Interviewer: The target is ribulose-phosphate 3-epimerase, an enzyme of the pentose phosphate pathway, and the design is an 81-residue minibinder.

The target sequence is: MTYQERLERLQAVTSNAAQLSIGTLTGDMMHQGNDINILETAGVQLLHLDVMNGTVWPKISVGSGFLAGLKTNLLKDVHLLTSHCDKHVADFAAAGADIITIQIEECDDVAATLTSIREAGCIASAGIYPTTPIENLLPHLELCDVVFLLSIGPETGKTTYFDIVAERIKQLRATNPDIILAIDGAVKKDNVGELAALQPDLIVTGSAIFDGGDVAANISHMHTAIEQAS

The starting binder is: MVSDDDLRRSFGPLTDSELLKFKMRLNRALRTARADKASPAEIKDPDDPLSPAGAIRDMYRAAYGSDDEAALRALIARFIN

What is the site like?

Designer: On the target, it spans a helix carrying E8, Q11 and S15, the loop at N16, the stretch from R173 to I180, and nearby Q199, D201 and S230. The binder meets this largely polar surface mainly with its second helix. Every structure and outcome here is a computed prediction, with no laboratory measurement behind it.

Interviewer: Which direction does binding move with the binder changes R25N and R34H?

Designer: Downward, in the prediction. Both sit on the second helix, where R25 forms a salt bridge with target D178 and rests on P177, and R34 hydrogen-bonds to the backbone of target S230. The shorter, largely uncharged replacements probably cannot do the same, but the design has no reliable pose to confirm that.

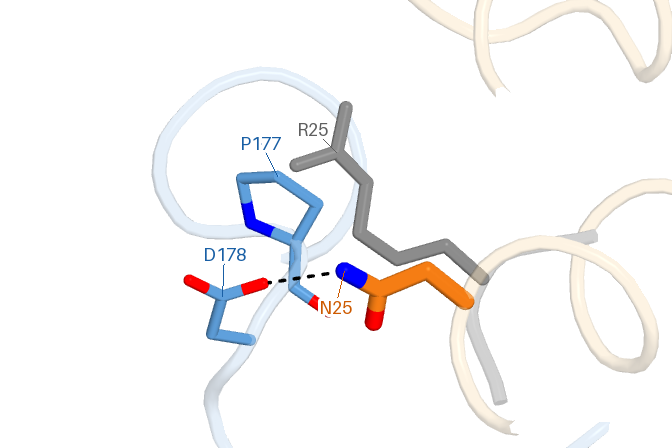
R25N beside target P177 and D178, with the old side chain gray, the new one orange and target residues blue. The close-ups each come from a single predicted structure, whose polar contacts are dashed; a bond that most other predictions lack is treated as absent in the text.

Interviewer: Do L20F and K21H tend to improve binding or spoil it?

Designer: They are predicted to spoil it. Binder L20 lies against target E8, Q11 and A12, and binder K21 against target D178. The new arrangement is uncertain. Phenylalanine may crowd the target helix, while histidine gives up most of a positive charge beside an acid.

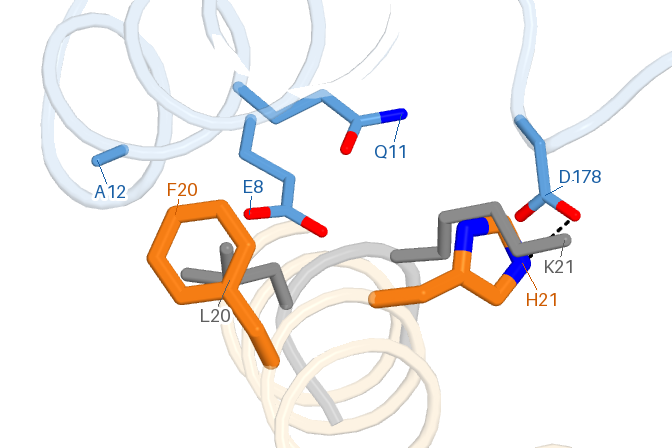
L20F and K21H with target E8, Q11, A12 and D178.

Interviewer: Is the combination of R25V, N27Y and R34L an improvement or a liability?

Designer: A predicted liability, with no settled pose. Both arginines go, along with binder N27, which hydrogen-bonds to target N16 and the S15 backbone. Losing so much polar pairing is a plausible cause, though no single change can be blamed.

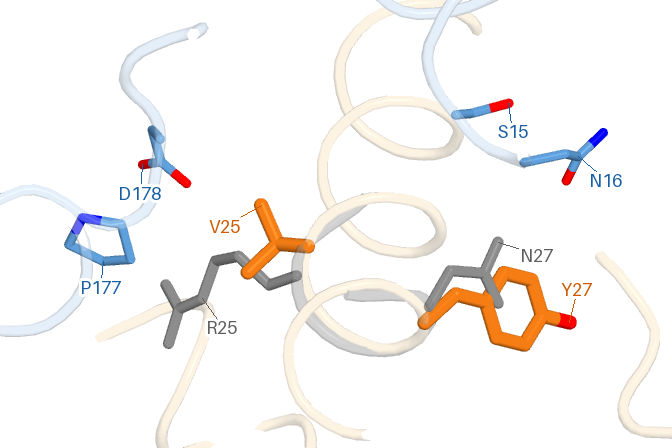
N27Y and R25V, overlaid on the earlier pose, with target S15, N16, P177 and D178.

Interviewer: Do R28E and L50M reduce the binder's hold?

Designer: Yes, the modelled hold is reduced, and the placement becomes unclear. Binder R28 sits near the like charge of target R173, but it also pairs with target D201 and hydrogen-bonds to the P177 backbone. Glutamate might suit R173, yet would probably repel D201. Binder L50, in a loop against target R173 and A174, changes too, so its share is unknown.

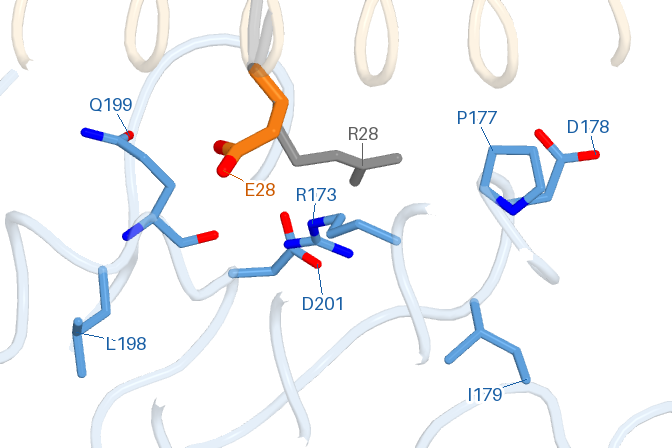
R28E, overlaid on the earlier pose, with target residues including R173, P177 and D201.

Interviewer: Would a design with M1I, L20I and R25E lose grip?

Designer: Yes, its grip is expected to loosen. Binder M1 touches target N16 from the start of the chain, and L20I adds branching near the backbone, which helices tolerate less well. Without a dependable pose I can only infer, but R25E is an obvious suspect, since it turns the partner of target D178 into another acid.

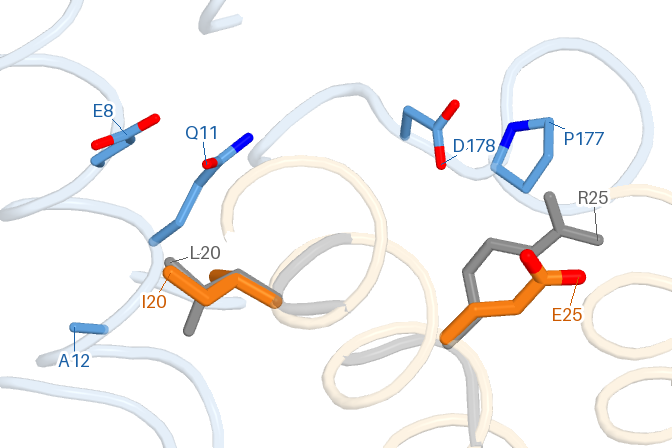
L20I and R25E, overlaid on the earlier pose, with target E8, Q11, A12, P177 and D178.

Interviewer: Where does a design with L20P and L50K land relative to the best design so far?

Designer: Below it in predicted binding, with no clear docking position. Proline lacks a backbone amide hydrogen and may distort the binder helix opposite target E8 and Q11. Lysine would also bring positive charge to where binder L50 meets target R173.

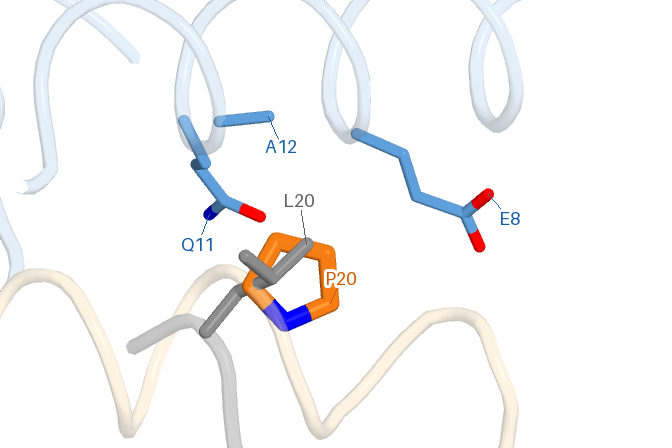
L20P with target E8, Q11 and A12.

Interviewer: Which way does binding move with L20A alone?

Designer: Downward, as computed, so the starting binder remains the best design so far. Alanine suits a helix, but its methyl group probably cannot replace leucine's contact with target E8, Q11 and A12. No trustworthy pose emerges.

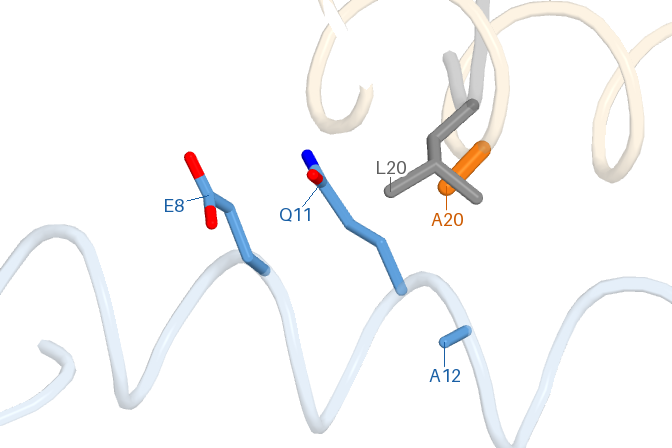
L20A with target E8, Q11 and A12.

Interviewer: Do L20Y, K23R and M24I improve binding or spoil it?

Designer: The prediction is that they spoil it. On the second helix, K23 hydrogen-bonds to target N16, and M24 nestles among target Q11, S15 and I180. A bulky tyrosine and a shorter, branched isoleucine may fit poorly, and arginine may disturb the hydrogen bond, but the new contacts are unresolved.

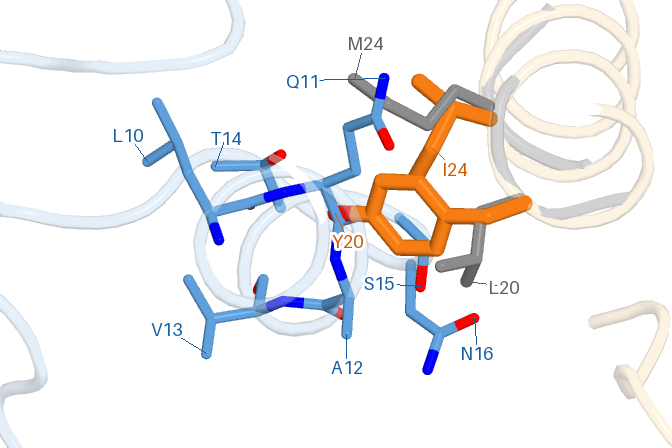
M24I and L20Y, overlaid on the earlier pose, with target residues L10 through N16.

Interviewer: Do D16E, L20A and M24F improve binding, or are they a liability?

Designer: They improve predicted binding greatly, and all three are carried forward. Binder F24 keeps methionine's contacts with target Q11, S15 and I180 and adds T14. Binder A20 touches only target E8, which binder E16 now grazes, whereas D16 had no steady partner. Elsewhere, binder S17 reaches target Q4 and binder R28 hydrogen-bonds to the target I179 backbone, while binder N27 loses its bond to target S15.

Since L20A alone scores worse, context evidently matters. Perhaps the ring fills the site more fully and a small neighbor lets it settle, but the changes are not separated.

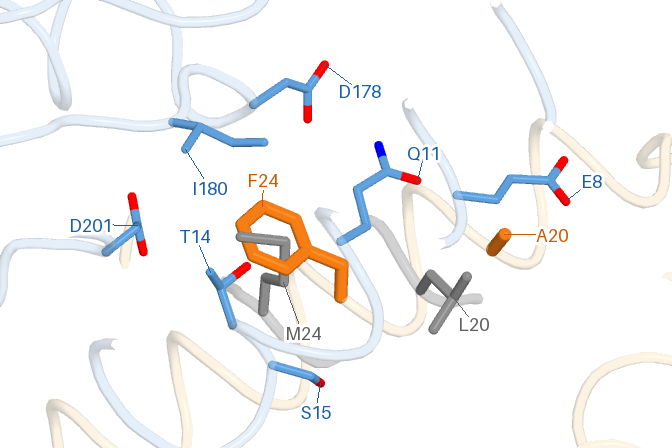
M24F and L20A with target residues including E8, Q11, T14, S15 and I180.

Interviewer: Does K37G weaken the hold?

Designer: Yes, the predicted hold falls sharply, leaving no reliable pose. Binder K37 sits in a loop with no steady target contact, so contacts don't explain this. Glycine's flexibility might unsettle the loop that follows the binding helix.

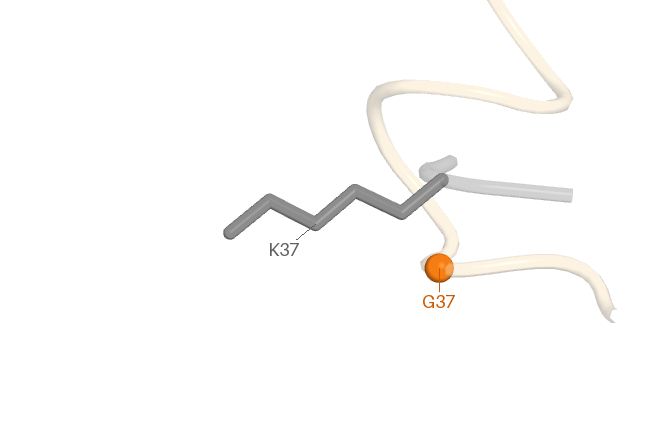
K37G, with no target residue near enough to be drawn.

Interviewer: Would the binder lose grip with A20V and F24M?

Designer: Yes, its modelled grip loosens a great deal, and its position becomes uncertain. Methionine takes away the ring lying across target Q11, T14, S15 and I180, while valine adds a branched side chain beside target E8. That fits the idea that binder A20 and F24 work well together, without showing which matters more.

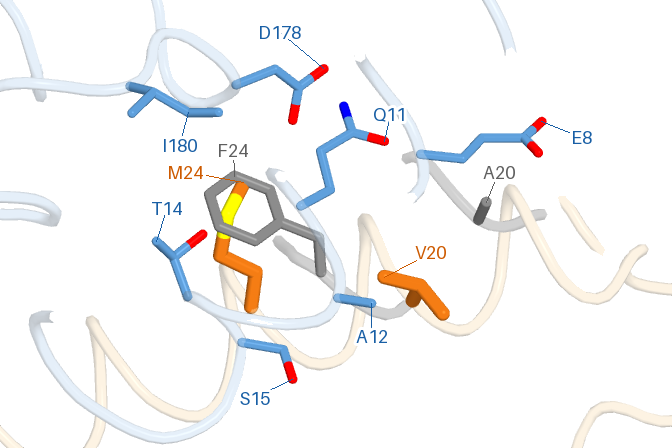
F24M and A20V with target residues including E8, Q11, T14, S15 and I180.

Interviewer: Where do T32L and P40E land against the best design so far?

Designer: Above it in predicted binding, and both are kept. Binder L32 rests against target Q199, as threonine did, and position 40, on the third helix, has no steady contact before or after. Binder R31 trades a hydrogen bond to the target's N16 backbone for one to S15, and binder L50 regains target A174. Leucine and glutamate both favor helices, so the benefit may come from a steadier binder.

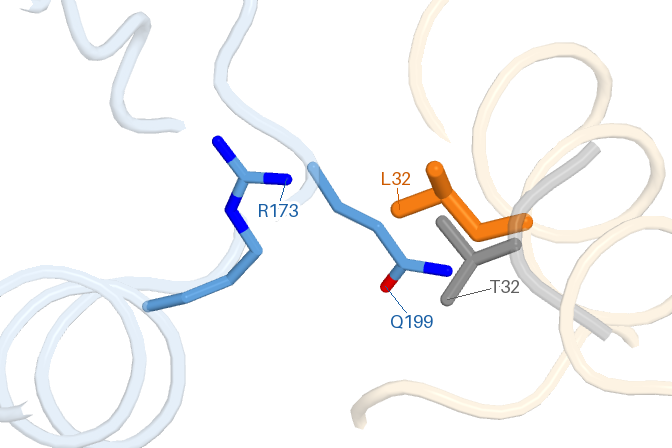
T32L with target R173 and Q199.

Interviewer: Which direction does binding take with E16Q and R25H?

Designer: Steeply downward in the prediction, with no settled pose. Binder E16 only brushes target E8, whereas binder R25 lies on target P177 and forms the salt bridge with D178. Histidine is shorter and mostly neutral, making R25H the likelier cause. Every design replacing R25 has fared worse, though each carries other changes.

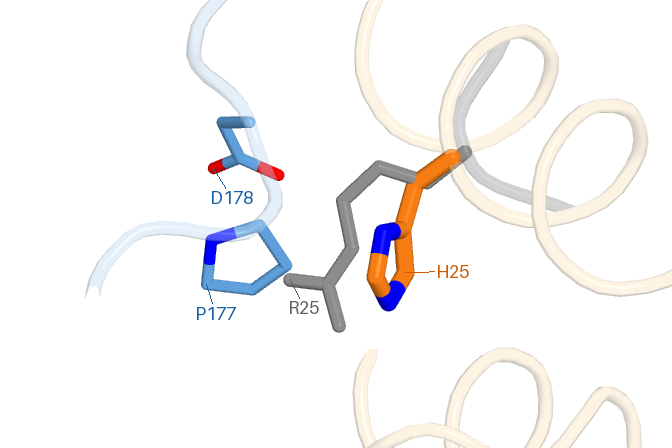
R25H with target P177 and D178.

Interviewer: Does N27L tend to improve binding or spoil it?

Designer: It is predicted to improve it, and it is carried forward. By now binder N27 only skims target S15 and N16, so it has no hydrogen bonds to the target left to lose. Leucine sits against S15, probably trading an underused polar group for a snugger fit. Binder R28 also regains contact with target R173, while binder M1 leaves target N16.

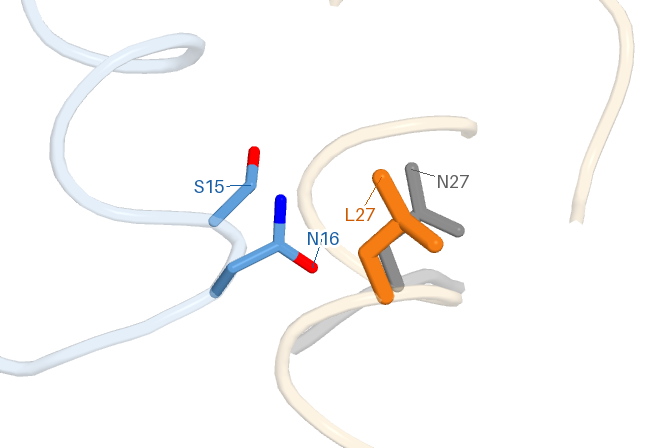
N27L with target S15 and N16.

Interviewer: Are A20N, R31L and A35L an improvement or a liability?

Designer: A large predicted liability. Binder R31 hydrogen-bonds to the target backbone at T14 and S15 and forms a salt bridge with D201, none of which a leucine side chain can do. The other changes enlarge binder A20, against target E8, and binder A35, against target S230. Lost bonds or crowding could be responsible, but there is no dependable pose to tell them apart.

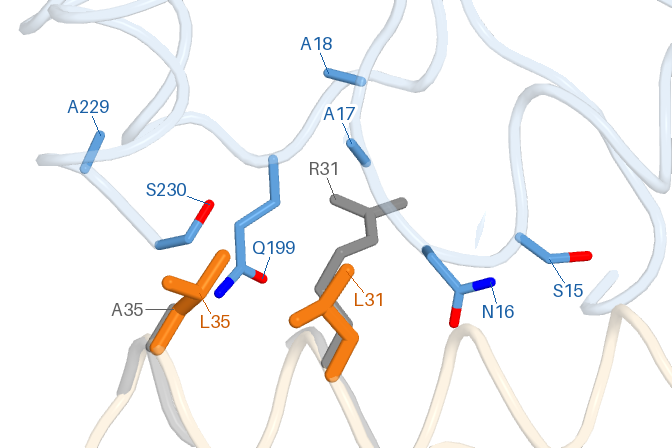
R31L and A35L, overlaid on the earlier pose, with target residues including S15, N16, A17 and S230.

Interviewer: Would a design with K21R and F24Y lose grip?

Designer: Yes, its computed grip loosens greatly. Binder R21 keeps lysine's salt bridge to target D178. Binder Y24 still meets target Q11 and S15, but loses T14 and I180 and picks up A12. Binder R28 no longer rests against target R173 and D201, and binder R31 comes near the like charge of R173. The added hydroxyl may displace the ring and shift the interface, although K21R could contribute.

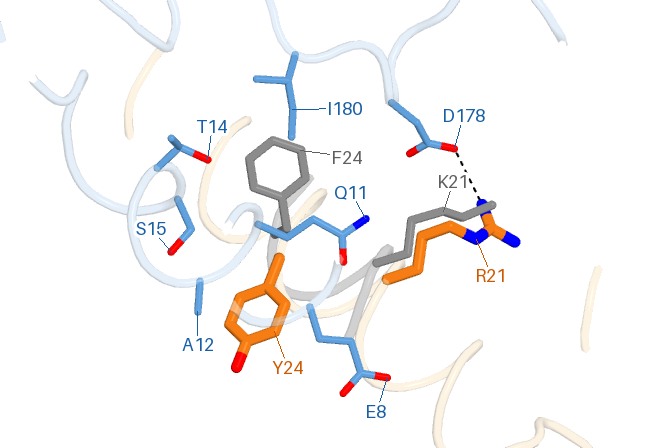
F24Y and K21R with target residues including Q11, A12, T14, S15, D178 and I180.

Interviewer: Which design is best overall?

Designer: The one carrying D16E, L20A, M24F, N27L, T32L and P40E. Its predicted binding is far better than the starting binder's, and its interface is modelled with confidence.

Its sequence is: MVSDDDLRRSFGPLTESELAKFKFRLLRALRLARADKASEAEIKDPDDPLSPAGAIRDMYRAAYGSDDEAALRALIARFIN

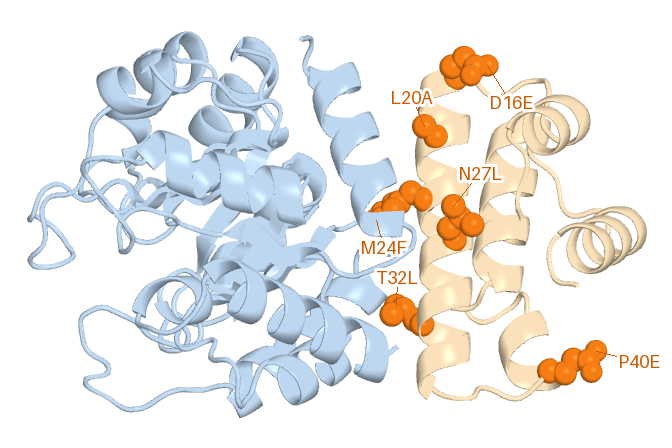
The final complex, with the target pale blue, the binder pale orange and side chains that differ from the start as orange spheres.

Interviewer: What does this target want from a binder?

Designer: The predictions favor a helix that combines nonpolar packing with long, positive side chains. They favor phenylalanine at binder position 24, against target Q11, T14, S15 and I180, together with a small alanine at binder position 20. Leucine suits binder position 27, against target S15, and accompanies a gain at binder position 32, against target Q199. Binder K21 and R25 pair with target D178, while binder R28 and R31 pair with target D201 and hydrogen-bond to the target backbone.

They disfavor designs that replace those arginines with shorter or acidic residues, put tyrosine at binder position 24, shrink L20 on its own, or place glycine at binder position 37. Most changes come in groups, so the evidence is firmer for these combinations than for any one member.